On the Rus Holliday junction resolvase, the binder covers one face of a helix and the adjoining N-terminal strand. The helix presents mostly hydrophobic side chains, with a glutamate at one end of the patch, while the strand offers backbone hydrogen bonds. The starting design, an 80-residue minibinder, lays its sheet over the helix and pairs its fourth strand with the target's strand.

Target sequence: MISISVPLPAKELSPNARVHWRVKARATKSARENAFAAAIVHGKPMWKAASVLCVFTFKDKRSRDRDNLLSSLKAVFDGLADAGVVANDSALTYKPVEITAPDKANPRVVIYIEETK

Starting design: RLIKAKLFLISENISLAIIQYNGNVFAVLIEKNDKGEKLATFLQPEPFKKDMTLKSFGAKVLKEMGVKTKPKVEDKTYEQ

Here is the predicted structure of the unmutated complex.
Amino acid sequence: MISISVPLPAKELSPNARVHWRVKARATKSARENAFAAAIVHGKPMWKAASVLCVFTFKDKRSRDRDNLLSSLKAVFDGLADAGVVANDSALTYKPVEITAPDKANPRVVIYIEETK
Amino acid sequence: RLIKAKLFLISENISLAIIQYNGNVFAVLIEKNDKGEKLATFLQPEPFKKDMTLKSFGAKVLKEMGVKTKPKVEDKTYEQ
Repeated sequence: MISISVPLPAKELSPNARVHWRVKARATKSARENAFAAAIVHGKPMWKAASVLCVFTFKDKRSRDRDNLLSSLKAVFDGLADAGVVANDSALTYKPVEITAPDKANPRVVIYIEETK
Repeated sequence: RLIKAKLFLISENISLAIIQYNGNVFAVLIEKNDKGEKLATFLQPEPFKKDMTLKSFGAKVLKEMGVKTKPKVEDKTYEQ
């Protein structure tokens, strides 16, 4: 099992965001490289299939659309593939997201990846 | 492709990796729990500059974290 922690996705990575494509491209590249850096220290398992559990910790208790949370992490999952956790993000199966109690000091996403089959 | 890094051994269960990738330098905190399971936390990137070394950037990050000990520093490579 591999565990990484990354910042909450930038708002421009939301599927509902209305931003210039250059702004979204810059945020996409940043999120992808950040996830790569966190993942590469775990080694290069090249799993053919893996399950992903994403655990979100926000600063507050506001209601969130859980479907949009996973969509905002597309660049992160691409970063896992870049690091050699899997060959492509198509090898990933997504568990229902979890949301913790708020943490004002340390908002984050913790991502658990484990080989399946 | 080989990815250059410096590893700062803060304690038996805590290390800081400084990774050079795509013209940037990344700080990643590596923590082990009692079961030996690793969590890798992304902290920050900066552009890699001529005046910067992986060691100097790691020392800066350690200072910002409030680490007071002098960790052992090792050269590390990762395979992409």

All structures and effects on binding are a prediction model's estimates, not measurements. Each variant is made from, and compared with, the best design so far, called the template.

## Variant 1: position 39

If we introduce L to W at position 39, we see far looser predicted binding. On the binder's fourth strand, leucine rests against target S3 and I4. Tryptophan keeps S3 but trades I4 for target V110 and Y112. Its large double ring may fit poorly beside the paired strands.

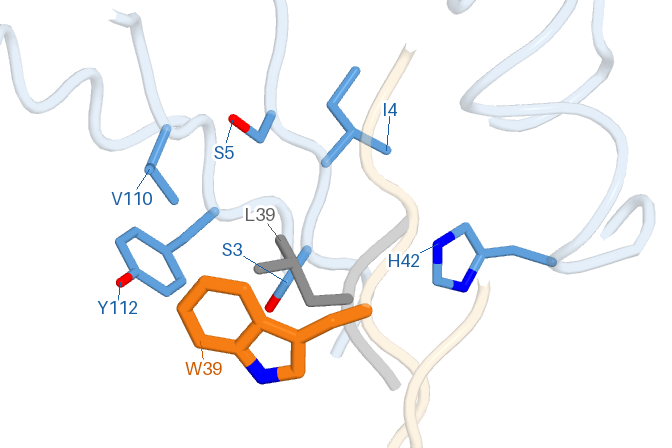
L to W at position 39 (old side chain gray, new orange), with target S3, I4, V110 and Y112 among the residues in blue. Throughout, dashed lines are the polar contacts of just the one model drawn; the text goes by what most predictions agree on, which may be fewer bonds.

## Variant 2: position 28

The short version for V to Y at position 28 is much worse expected binding. Valine, on the third strand, sits against target A37, A38 and V41. Tyrosine loses V41 and forms a hydrogen bond to the backbone of target N34. The small alanines let the helix approach closely, probably leaving little room for a ring.

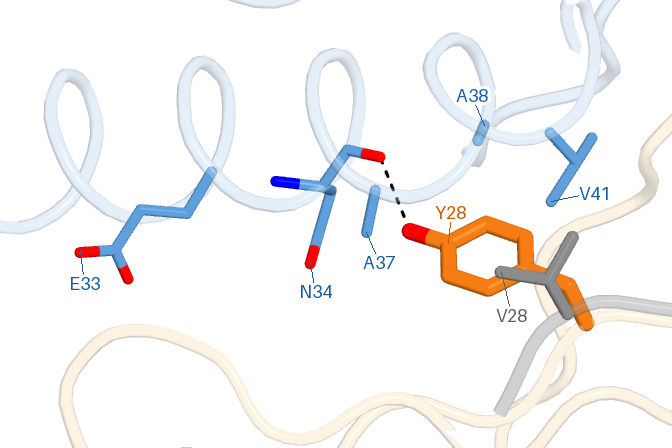
V to Y at position 28, with target N34, A37, A38 and V41.

## Variant 3: position 14

Following I to V at position 14, the target is predicted to be bound better than by the template. Neither side chain at this second-strand position makes a lasting target contact. Elsewhere, binder Q44 gains contact with target P7, and binder Q80 hydrogen-bonds to the backbone of target D82, so the benefit may be indirect. This variant becomes the template.

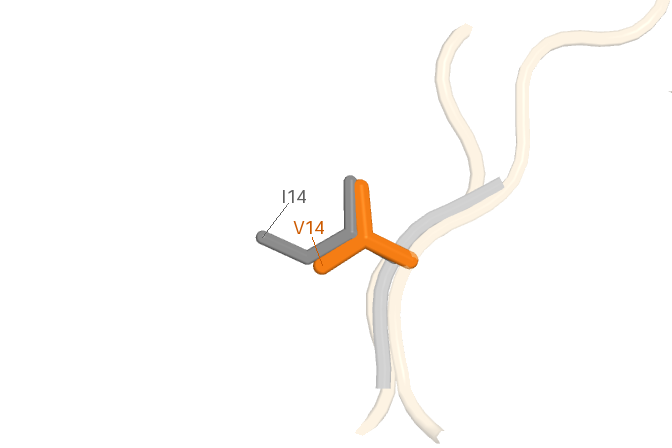
I to V at position 14, with no target residue near enough to draw.

## Variant 4: positions 30 and 45

Together, I to V at position 30 and P to S at position 45 push modelled binding upward. On the third strand, valine preserves isoleucine's contact with target V41. On the fourth, serine grazes target N34, whereas proline has no stable partner. Binder Q44 loses target P7. These contacts do not explain the gain, and neither substitution can be credited alone. Both are carried forward.

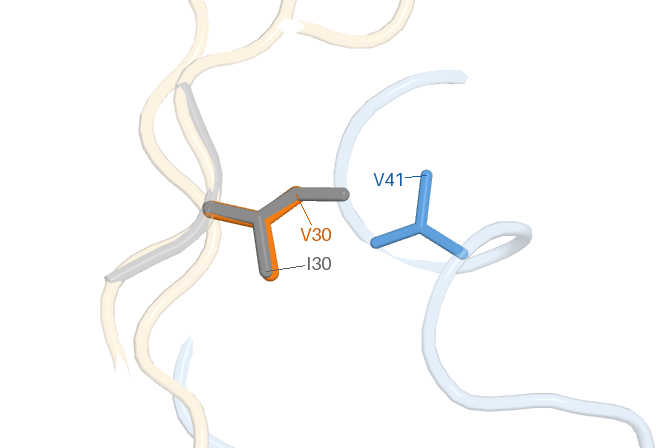
I to V at position 30, with target V41.

## Variant 5: position 19

For I to V at position 19, the predicted effect is neutral, and the template stays. Isoleucine, on the second strand, lies against target A37; valine instead brushes target I40 and V41. Binder F26 gains contact with target N34, which may compensate.

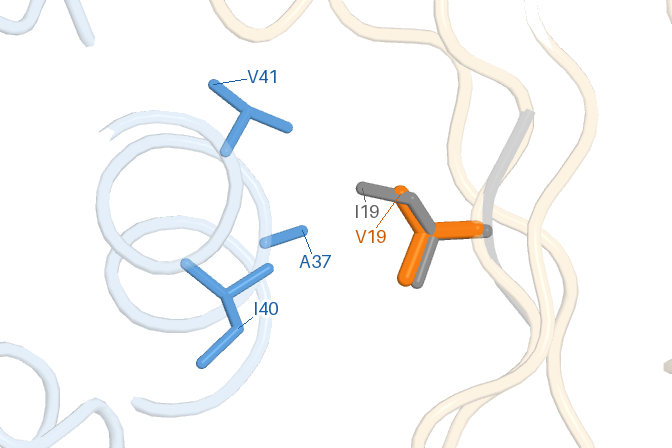
I to V at position 19, with target A37, I40 and V41.

## Variant 6: positions 22 and 39

When N to R at position 22 and L to Y at position 39 are introduced, computed binding holds steady, and neither is kept. In a binder loop, arginine replaces asparagine's hydrogen bond to target E33 with a marginal contact. Tyrosine meets target S3, S5 and V110, and binder K38 gains a hydrogen bond to the backbone of target V41. Tyrosine gives up target I4 just as tryptophan does, suggesting that bulk better explains tryptophan's penalty.

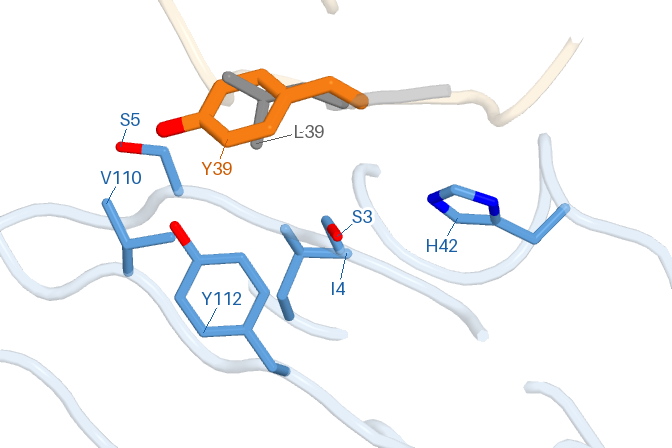
L to Y at position 39, with target S3, I4, S5 and V110.

## Variant 7: position 22

If we introduce N to I at position 22, we see steady predicted binding. Isoleucine's side chain cannot hydrogen-bond to target E33 and only skims it, while binder Y21 also loses that residue. These peripheral contacts appear dispensable. The template is unchanged.

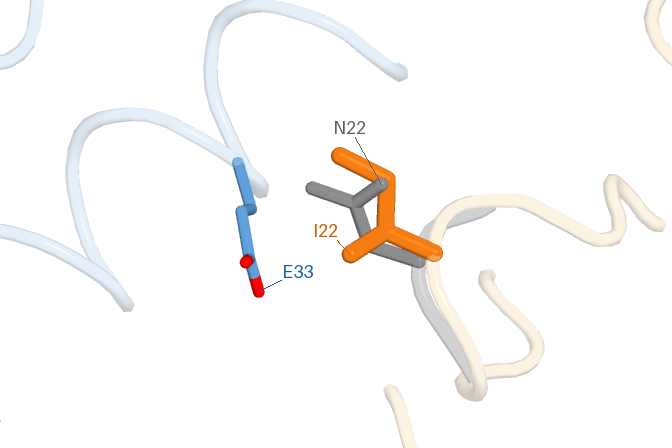
N to I at position 22, with target E33.

## Variant 8: position 3

In short, I to V at position 3 brings no expected change and is not adopted. On the first strand, isoleucine leans on target F36, which the shorter valine scarcely reaches. Binder A40 also loses target H42. Other binder residues cover F36, perhaps cushioning the loss.

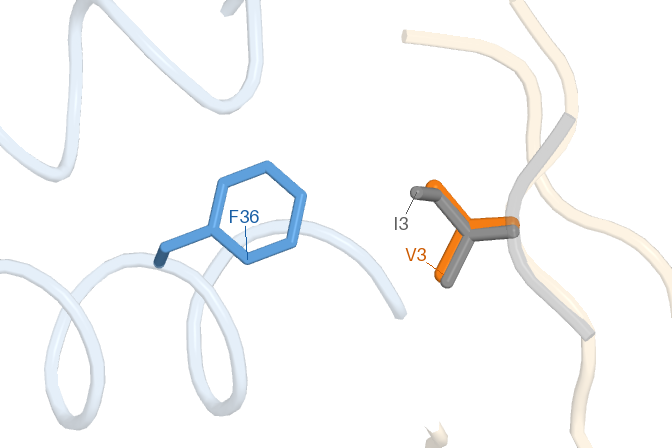
I to V at position 3, with target F36.

## Variant 9: position 42

Following F to L at position 42, the target is predicted to be bound about as well as by the template, which stays. Leucine retains the fourth strand's backbone hydrogen bond with target S5 and the packing against target P7 and N34, and adds V6. An aromatic ring seems unnecessary here.

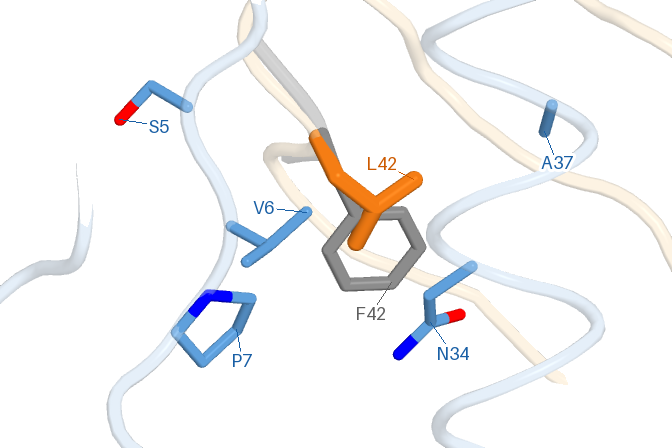
F to L at position 42, with target S5, V6, P7 and N34.

## Variant 10: positions 3 and 28

Combining I to L at position 3 with V to A at position 28 moves modelled binding in neither direction, and the pair is set aside. Leucine maintains contact with target F36. Alanine loses target V41 and only lightly meets A37 and A38. Given the tyrosine result, position 28 appears to tolerate shrinking much better than growing.

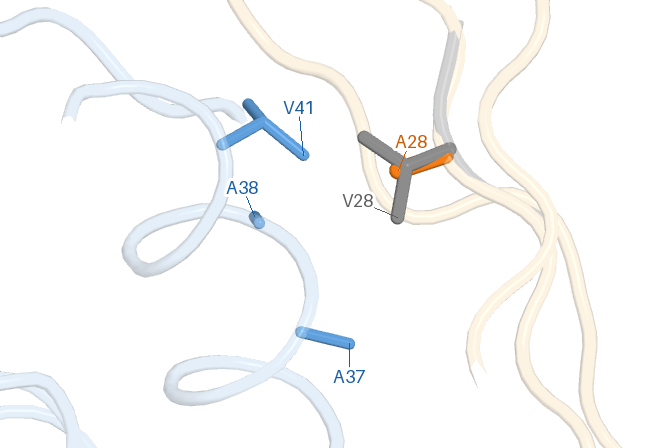
V to A at position 28, with target A37, A38 and V41.

## Variant 11: positions 19 and 78

For I to V at position 19 with Y to R at position 78, the predicted effect is unfavorable, and both are discarded. Position 19 shifts from target A37 to I40. On the fifth strand, tyrosine covers target I40 and V41, whereas arginine merely grazes target G43. Since the valine substitution alone is neutral, the likely cause is replacing a ring on a hydrophobic patch with a charged side chain.

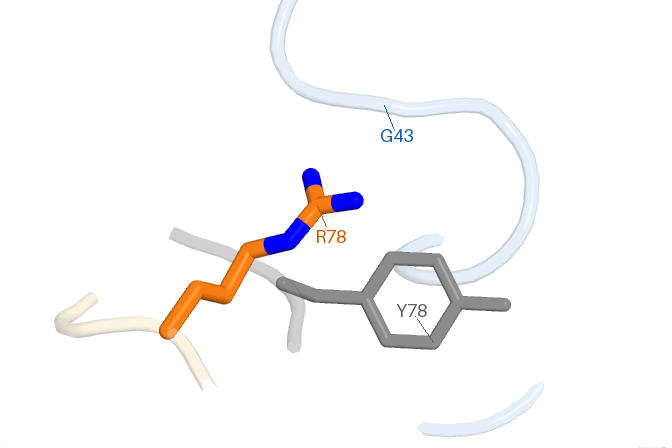
Y to R at position 78, with target G43 and the old binder overlaid on the new pose.

## Variant 12: positions 21 and 22

When Y to R at position 21 and N to R at position 22 are introduced, computed binding holds level, so the template stands. Position 21, on the second strand, still contacts target F36, but both positions lose target E33. Despite their complementary charge, neither arginine forms a salt bridge with it.

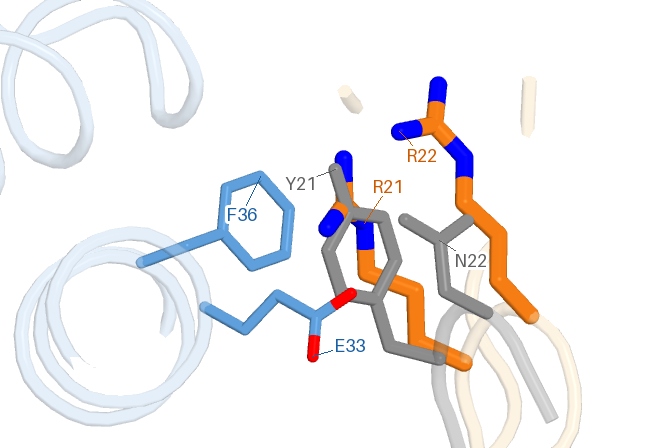
Y to R at position 21 and N to R at position 22, with target E33 and F36.

## Variant 13: positions 3 and 19

If we introduce I to V at position 3 and I to P at position 19, we see similar predicted binding, and neither is retained. Valine keeps target F36 and adds I40, while position 19 moves from target A37 to I40. Proline usually disrupts strands, and the contacts do not explain why it is tolerated.

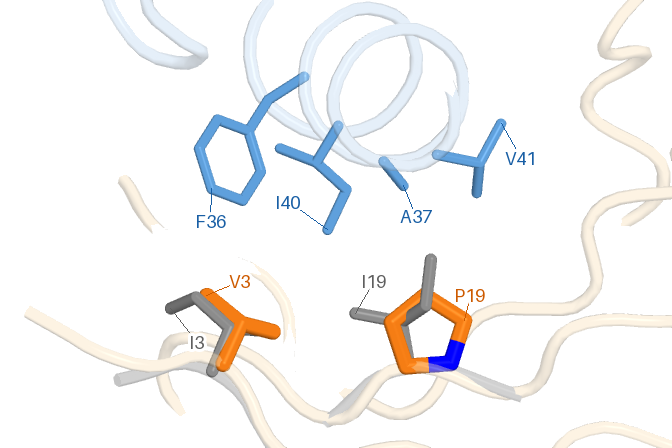
I to V at position 3 and I to P at position 19, with target F36, A37, I40 and V41.

## Variant 14: positions 21 and 37

The short version for Y to N at position 21 with E to R at position 37 is no expected change, leaving the template in place. Asparagine keeps target F36 but loses E33. Position 37, on the fourth strand, only brushes target M1 with either charge, so it probably contributes little.

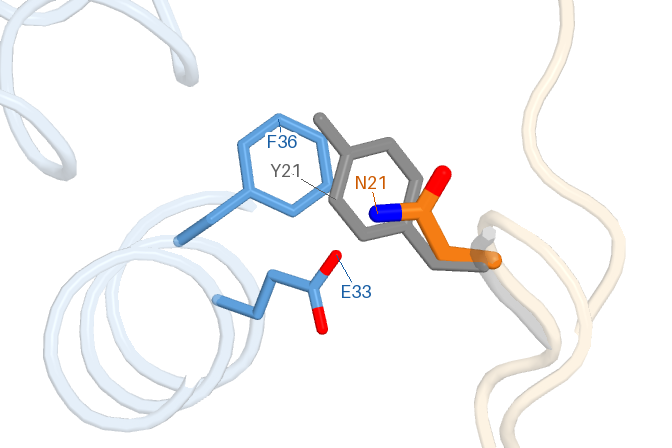
Y to N at position 21, with target E33 and F36.

## Variant 15: position 42

Following F to H at position 42, predicted binding roughly matches the template's, and phenylalanine stays. Histidine preserves the backbone bond with target S5 and the contacts with target P7 and N34, although binder A40 loses target H42. As with leucine, backbone pairing may matter more than side-chain identity.

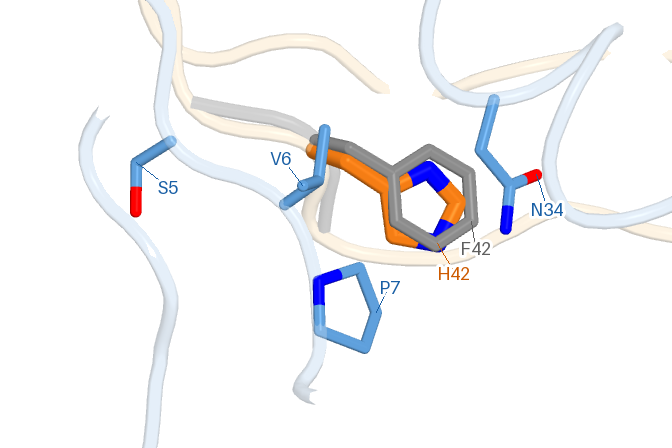
F to H at binder position 42, with target S5, V6, P7 and N34.

## Variant 16: positions 38 and 80

Together, K to Q at position 38 and Q to I at position 80 leave modelled binding where it is, and neither is adopted. On the fourth strand, glutamine replaces lysine's faint contacts with packing and a hydrogen bond to target H42. At the binder's C terminus, isoleucine keeps target F36 and adds I40, but the backbone hydrogen bond to target K44 disappears. Gains and losses may cancel.

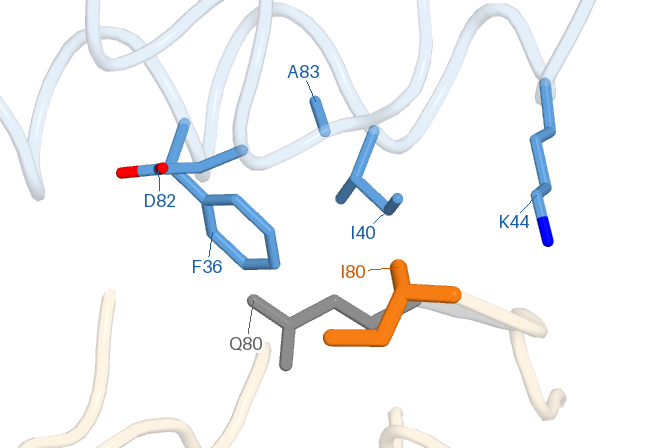
Q to I at position 80, with target F36, I40, K44 and D82.

## The resulting design

The best design overall is variant 4, carrying I to V at positions 14 and 30 and P to S at position 45.

Final sequence: RLIKAKLFLISENVSLAIIQYNGNVFAVLVEKNDKGEKLATFLQSEPFKKDMTLKSFGAKVLKEMGVKTKPKVEDKTYEQ

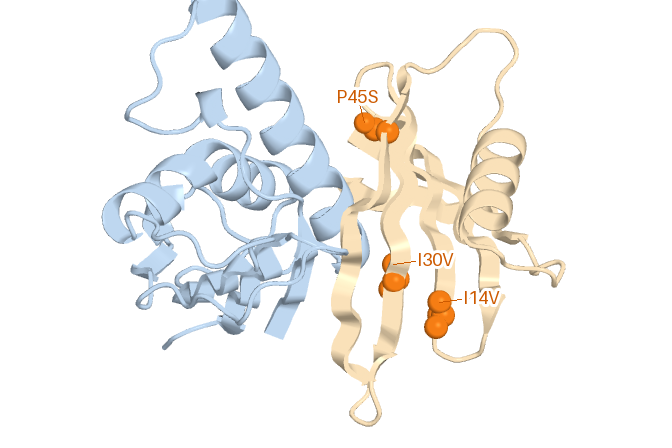
The final complex, with the target pale blue, the binder pale orange and side chains that differ from the start as orange spheres.

The predictions favor a binder that pairs the backbone of its A40 and F42 with target S3 and S5, and covers the target helix with hydrophobic side chains, including binder F26, V28, V30 and Y78. Binder position 28 suits a small residue, valine or alanine, and position 78 appears to need hydrophobic coverage of target I40 and V41. Position 39 accepts leucine or tyrosine, and position 42 phenylalanine, leucine or histidine. Binder positions 3, 19, 21 and 22 are permissive, and arginines near target E33 bring no predicted gain.

The computed improvements come from modest substitutions that add little direct contact of their own. The predictions favor keeping these, while avoiding a large ring at binder position 28, tryptophan at 39 and, probably, arginine at 78.